The surface that the binder covers on its target, a bacterial acylphosphatase, consists of an exposed helix face and the loops around it. The binder is a 63-residue minibinder with two helices. Every structure and outcome described here is a computed prediction, with no laboratory measurement behind it.

Target sequence: MNEDIYAVNLYVSGRVQGVGFRFYTVRVAKRFGITGWVRNLYDGRVEIYAEGRKPNVQGFIEEIKVGPPSAHVSNVVEHWKKIPKHHFGDFSITF

Starting binder sequence: HHHHEEELEEEIEELIAQLQKLIAMFREVAAAGSSPENRRRAAEILDDIQDALVFLRHLIAQQ

Co-folded model of the target and the binder:
Amino acid sequence: MNEDIYAVNLYVSGRVQGVGFRFYTVRVAKRFGITGWVRNLYDGRVEIYAEGRKPNVQGFIEEIKVGPPSAHVSNVVEHWKKIPKHHFGDFSITF
Amino acid sequence: HHHHEEELEEEIEELIAQLQKLIAMFREVAAAGSSPENRRRAAEILDDIQDALVFLRHLIAQQ
């Protein structure tokens, strides 16, 4: 039985700001039971921190690679690590 | 078996609630004065509102 919690930092490139991406991310995170946050970076990328069980984080990432209808995701950088416990209780946009 | 419309309606209501929070944050920044930092924060909040409206249009189109 695998009860490990994983975290990933994602850096999403492409036409990903101004297209509803962060709110799409919040919706997908709720569907997969993901906690963490999402924010816009000044360089035009979207940064996501996502934590949960590995299969759920993987499914979340697959939806992030799709994006909302107006988006075009050209690249997603993933930095994975195993963590001892969830650090966040929900998933939100950080300002 | 499929409750997609009910689920979509809930998503729309939650997004509207987030828009209300963003508008409240904008009012607070506006009340704090017109410093360069506050102007930048106000612009970022407006960008967030625009993003939320774009996504809201997508959700409504799926109804």
């Amino acid at each position: 039985m695998n009860e490990d919690i994983y975290a990933v930092n994602l850096y999403v490139s492409g036409r990903v700001q101004g297209v509803g991406f962060r709110f799409y991310t919040v919706r997908v995170a709720k569907r997969f039971g993901i906690t963490g946050w999402v924010r816009n970076l000044y360089d035009g990328r979207v940064e996501i921190y996502a934590e949960g069980r590995k299969p759920n984080v993987q499914g979340f990432i697959e939806e992030i690679k799709v994006g909302p209808p107006s988006a075009h995701v050209s690249n997603v950088v993933e930095h994975w690590k195993k963590i001892p416990k969830h650090h966040f209780g929900d998933f939100s946009i950080t300002f | 078996h499929h409750h997609h419309e009910e689920e979509l309606e809930e998503e729309i209501e939650e997004l509207i609630a987030q828009l209300q929070k963003l508008i409240a944050m904008f009012r607070e920044v506006a009340a704090a004065g017109s410093s360069p930092e506050n102007r930048r924060r106000a612009a970022e909040i407006l960008d967030d509102i625009q993003d939320a409206l774009v996504f809201l249009r997508h959700l409504i189109a799926q109804q």

Each candidate makes one or more swaps in the binder and is compared with the working design, the best one up to that point.

## A52H

A52, on the binder's second helix, rests against the target's F23. In the A52H variant, predicted recognition of the target is poorer. No reliable bound arrangement emerges, perhaps because histidine needs more room than the space beside F23 allows.

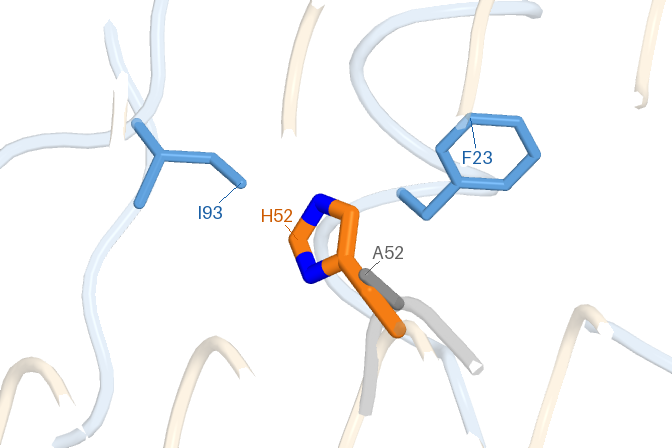
A52H near target F23 and I93, with the old side chain in gray, the new one in orange and target residues in blue. Each close-up shows one of several predicted models, with close polar atoms joined by dashes; the description keeps to bonds found in a majority of the models.

## L15M

L15, on the first helix, also lies against target F23. With L15M, the binder likely ranks alongside the working design. Methionine keeps the contact and seems an adequate hydrophobic substitute, although binder E14 loses its salt bridge to target R27 and binder F55 leaves target P68.

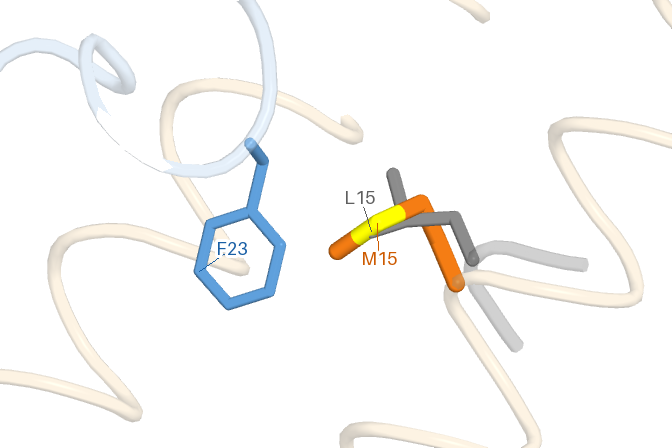
L15M beside target F23.

## E11D, R40K and F55Y

Binder E11 leans on target R27, R40 has no stable partner, and F55 lies against the target's F23, Y24, R27 and P68. Predicted affinity with E11D, R40K and F55Y stays about the same. D11 forms a salt bridge with R27, Y55 hydrogen-bonds to it, and binder L59 moves against it. These gains may be offset by the loss of the P68 contact and of the bridge from binder E14 to R27.

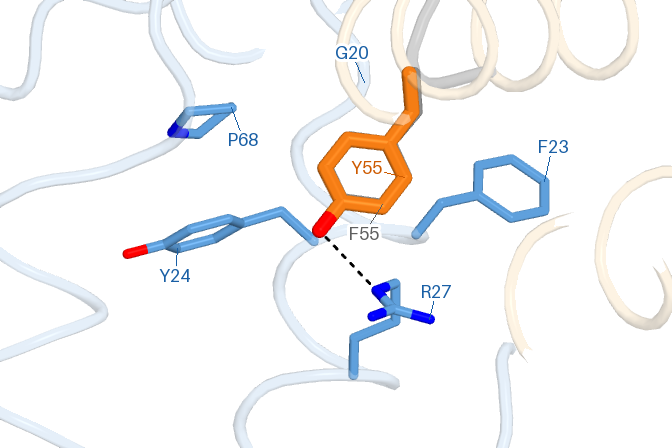
F55Y among target G20, F23, Y24, R27 and P68.

## Q62E

Q62, near the end of the second helix, makes no lasting contact with the target. The Q62E variant is predicted to bind better. Glutamate forms a salt bridge with target R27, which plausibly outweighs the loss of binder E14's bridge to that arginine and of binder F55's contact with target P68. Q62E enters the working design.

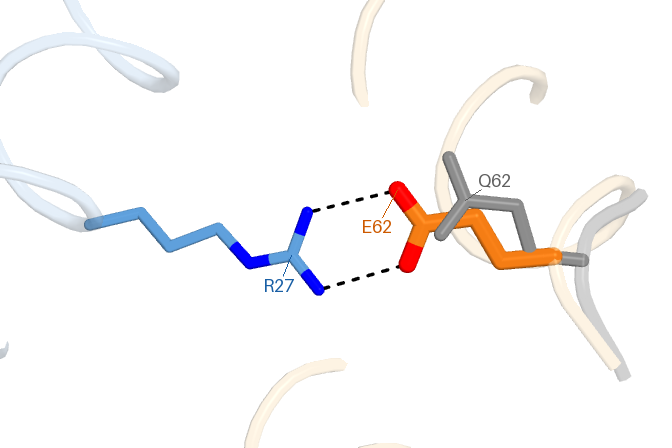
Q62E beside target R27.

## E62D

The binder's E62 now pairs with target R27. In the E62D variant, modelled recognition is poorer, and the binder cannot be placed with confidence. Aspartate keeps the charge, but its shorter reach and weaker preference for helices may both count against it.

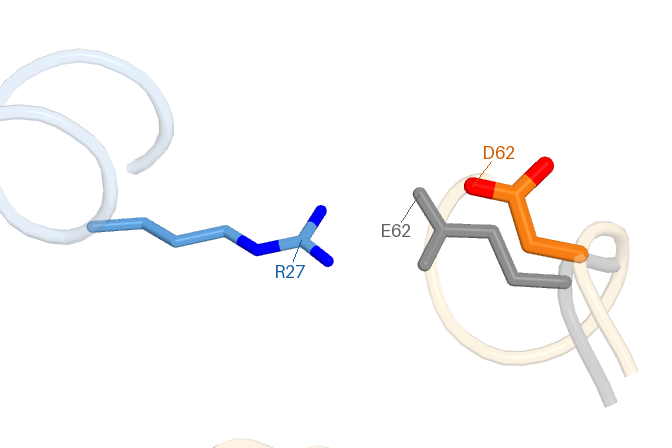
E62D near target R27.

## D51G

D51, on the second helix, hydrogen-bonds to the backbone of target G18, V19 and G20, sits against G18, G20 and F23, and forms a salt bridge with R22. With D51G, the binder likely ranks below the working design. The model finds no dependable complex. A carboxylate suits a loop of backbone amides next to an arginine, and removing it probably removes an anchor.

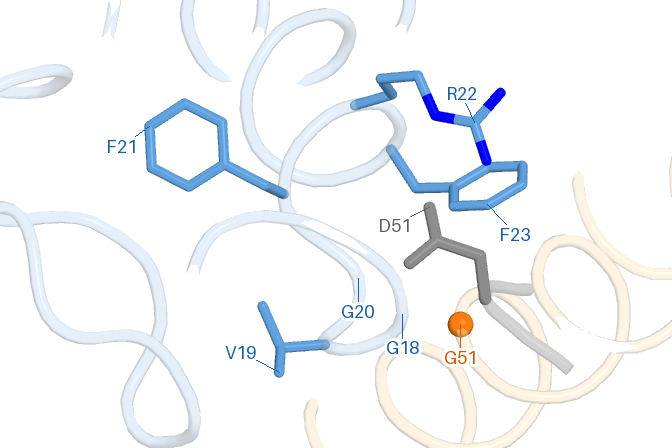
D51G beside the target stretch from G18 to F23.

## R40M

R40, on the binder's second helix, has no regular contact with the target. Predicted affinity for the R40M variant is essentially unchanged. Methionine finds no partner either, suggesting that the position contributes little. Binder Q18 slips off target F23 without apparent cost.

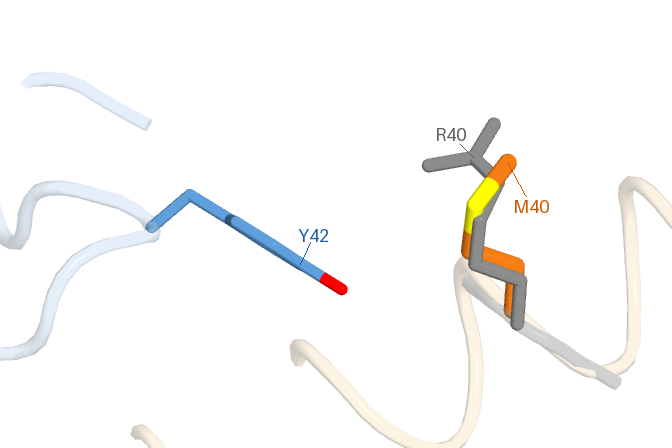
R40M near target Y42.

## R40S, D51S and E62M

This candidate combines R40S, at a position without contacts, D51S, at the aspartate that grips the target's G18 loop and R22, and E62M, at the partner of target R27. It is expected to bind worse. S51 still touches G18 and F23 but hydrogen-bonds only to the G20 backbone, while M62 merely rests against R27. Losing the salt bridges is a likely cause, though the swaps cannot be judged separately.

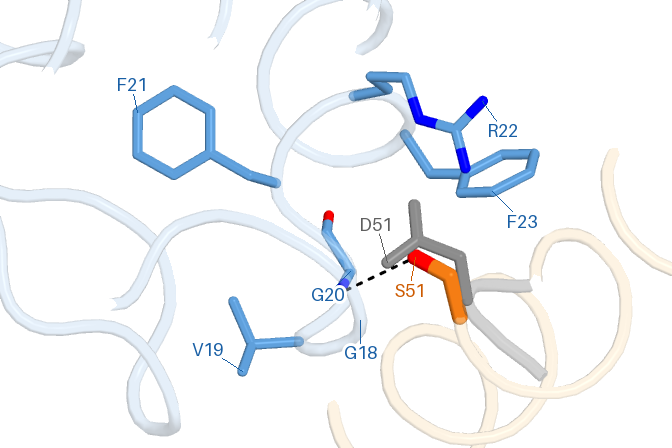
D51S beside the target stretch from G18 to F23.

## E14N

E14, on the first helix, forms a salt bridge with target K30. In the E14N variant, predicted recognition is intact. Asparagine makes no stable contact, binder H58 settles against target S70, and binder Q18 leaves target F23. The bridge to K30 appears dispensable, as exposed charge pairs often are.

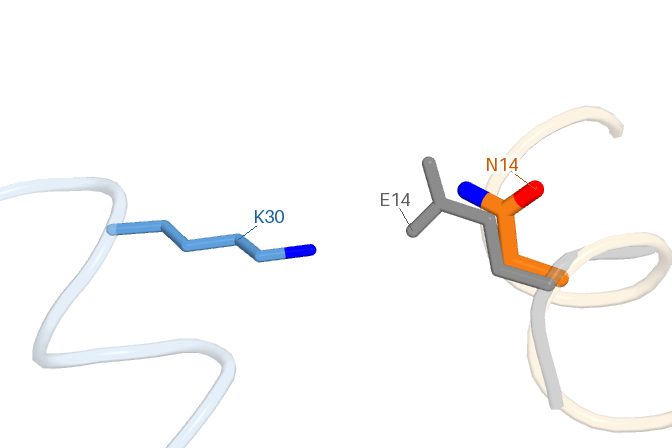
E14N near target K30.

## A52V

The binder's A52 presents only a methyl group to target F23. With A52V, the binder likely falls below the working design. As with histidine, no convincing complex is obtained. Even a small branched side chain seems to crowd this spot, and valine is also less suited to a helix.

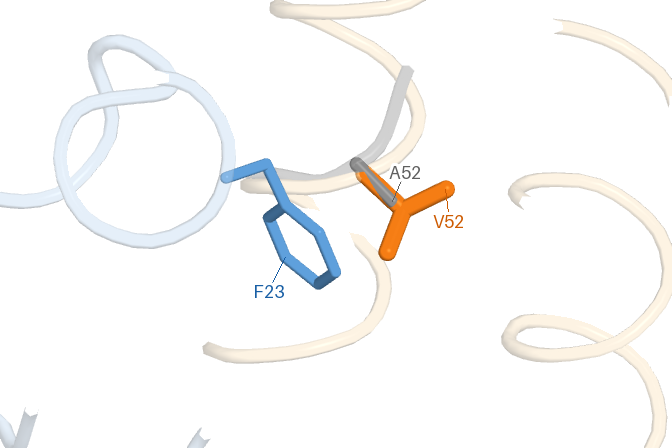
A52V beside target F23.

## L15W

Binder L15 supplies a hydrophobic contact to target F23. Predicted affinity for the L15W variant goes down. Tryptophan keeps that contact and reaches target V26, while binder Q18 loses F23. The contacts do not explain the decline, but a rigid, bulky ring may fit less easily than leucine or methionine.

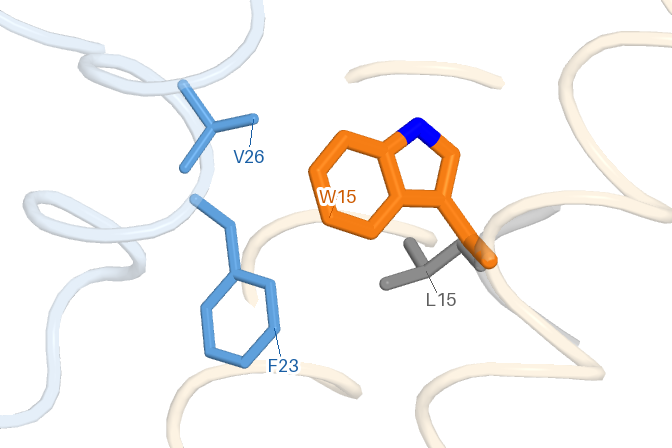
L15W with target F23 and V26.

## D47E, D48W and E62Q

On the second helix, D47 only grazes target R22, D48 pairs with R22 and touches target F95, and E62 pairs with target R27. The variant carrying D47E, D48W and E62Q is predicted to bind worse. It has no trustworthy bound structure. E62Q undoes an earlier gain and tryptophan may be too large at 48, but neither effect is isolated.

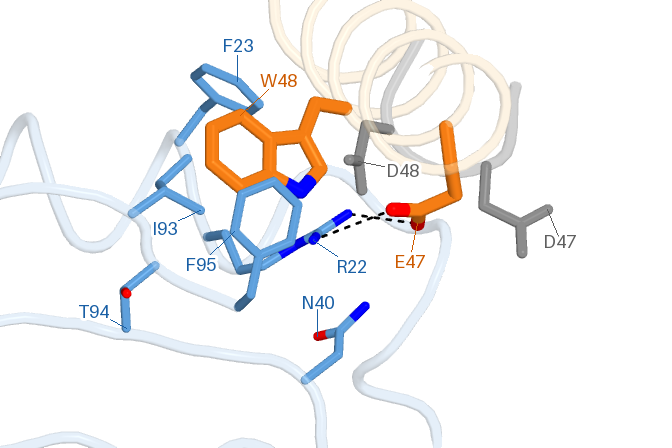
D48W and D47E near target R22, F23, N40, I93, T94 and F95.

## Q18W

Q18, on the binder's first helix, lies against target F23. In the Q18W variant, computed recognition is poorer. The prediction does not settle on a binding position, possibly because tryptophan's fused rings are too broad for this site.

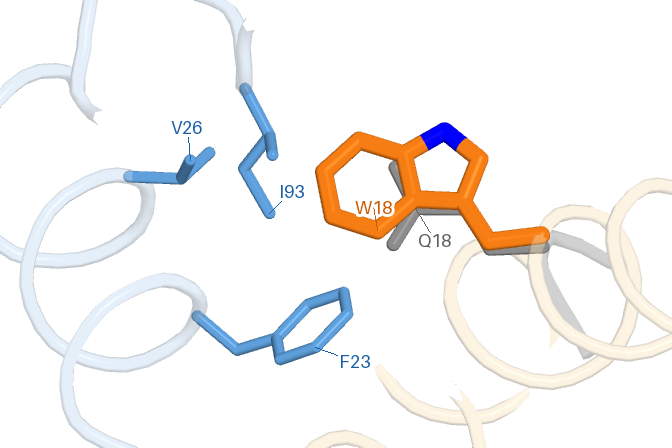
Q18W near target F23, V26 and I93.

## D48L

Binder D48 forms a salt bridge with target R22 while lying against target F95. With D48L, the binder likely ranks far above the working design. Leucine nestles among the target's F23, I93 and F95, a hydrophobic patch that probably suits it much better than a charged group. Binder D47 takes over the bridge to R22 and adds a hydrogen bond involving the backbone. Binder E44 gains contact with F95, while Q18 loses F23. D48L is carried forward.

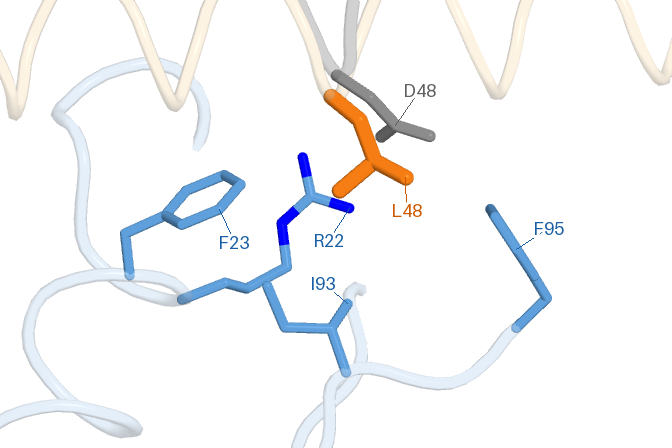
D48L among target R22, F23, I93 and F95.

## Q18F, Q50H and A52G

Binder Q18 now only brushes target F23, Q50 scarcely reaches target G18, and A52 rests on F23. Predicted affinity with Q18F, Q50H and A52G goes up. The binder's F18 meets F23, H50 lies against G18, and G52 has little contact with F23. Phenylalanine may fit where tryptophan does not, perhaps helped by the room glycine leaves, but no single swap can take the credit. All three join the working design.

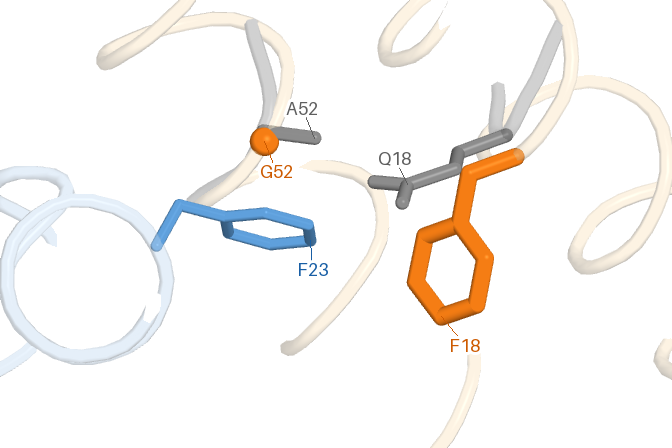
Q18F and A52G around target F23.

## H2S, I23V and E44Q

H2 and I23, on the binder's first helix, have no stable target contacts, while E44, on the second, touches target F95. The variant with H2S, I23V and E44Q is expected to bind about equally well. S2 and V23 stay out of the interface and Q44 keeps the F95 contact, which may be why little changes.

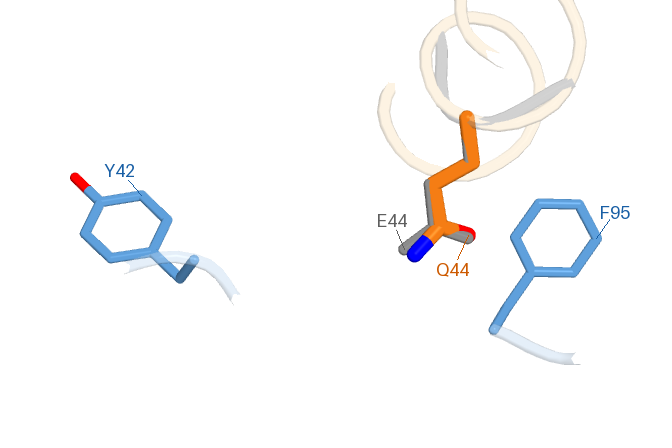
E44Q near target Y42 and F95.

## E44Q

Here the binder's E44, which lies against target F95, is swapped alone. In the E44Q variant, predicted recognition is preserved. Glutamine keeps the contact, although binder D47 loses its backbone hydrogen bond with target R22. The charge at 44 seems to matter little.

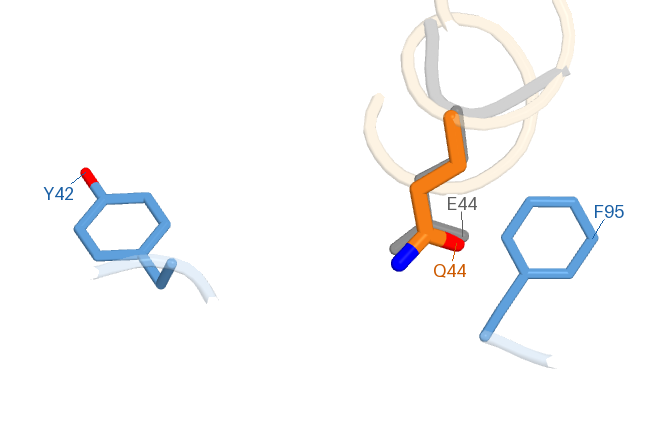
E44Q with target Y42 and F95.

## I45L

I45, on the second helix, makes marginal contact with target F95. With I45L, the binder likely ranks level with the working design. Leucine has no persistent target contact, and there was evidently little to lose.

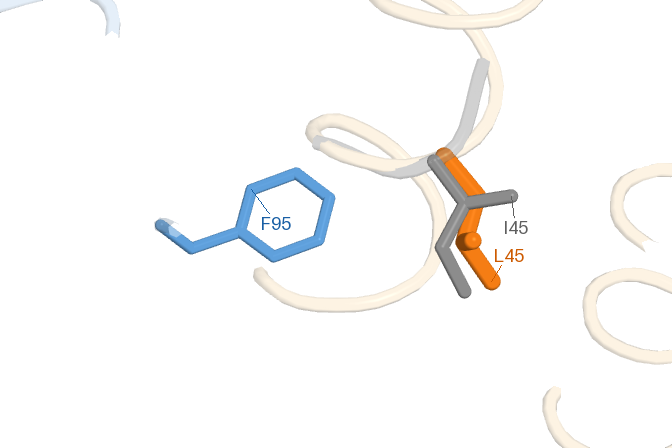
I45L near target F95.

## I60K

I60, toward the end of the second helix, has no steady partner on the target. Predicted affinity for the I60K variant drops sharply. Lysine does not engage the target either, yet binder E11 loses its salt bridge to target R27, and binder L15 and F18 both leave target F23. All these losses fall on the first helix, suggesting that the isoleucine helps hold the two helices together.

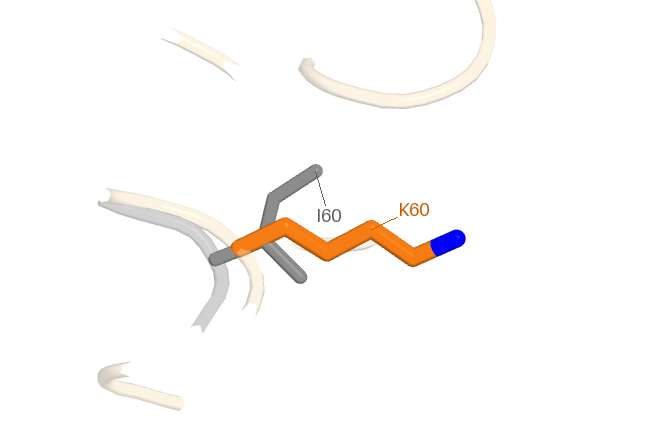
I60K, with no target residue close enough to be drawn.

## The resulting design

The best design carries Q18F, D48L, Q50H, A52G and Q62E. Its interface is modelled with confidence, and it is predicted to bind far better than the starting design.

Final binder sequence: HHHHEEELEEEIEELIAFLQKLIAMFREVAAAGSSPENRRRAAEILDLIHDGLVFLRHLIAEQ

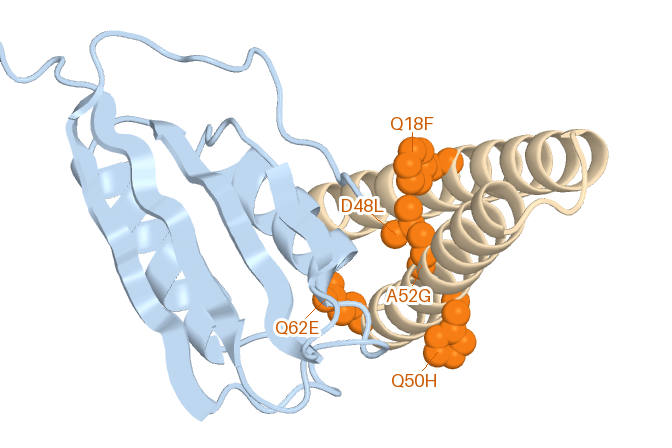
The whole final complex, with the target in pale blue, the binder in pale orange and side chains that differ from the start as orange spheres.

The predictions favor hydrophobic coverage of the target's F23, I93 and F95. Leucine at binder position 48 gives the largest gain, with leucine or methionine at 15 and aromatic residues at 18 and 55 also surrounding F23. They favor aspartate at 51, for the backbone of the target's G18 loop and for R22, and glutamate at 62, for target R27. Binder E11, D47, H50, V54 and H58 complete the modelled interface, while positions 14, 40, 44 and 45 tolerate the changes tried.

The same predictions argue against side chains larger than alanine at 52, tryptophan at 15 or 18, removing the carboxylate at 51 and shortening the one at 62. They also favor keeping a hydrophobic residue at 60, which appears to support the interface from within the binder.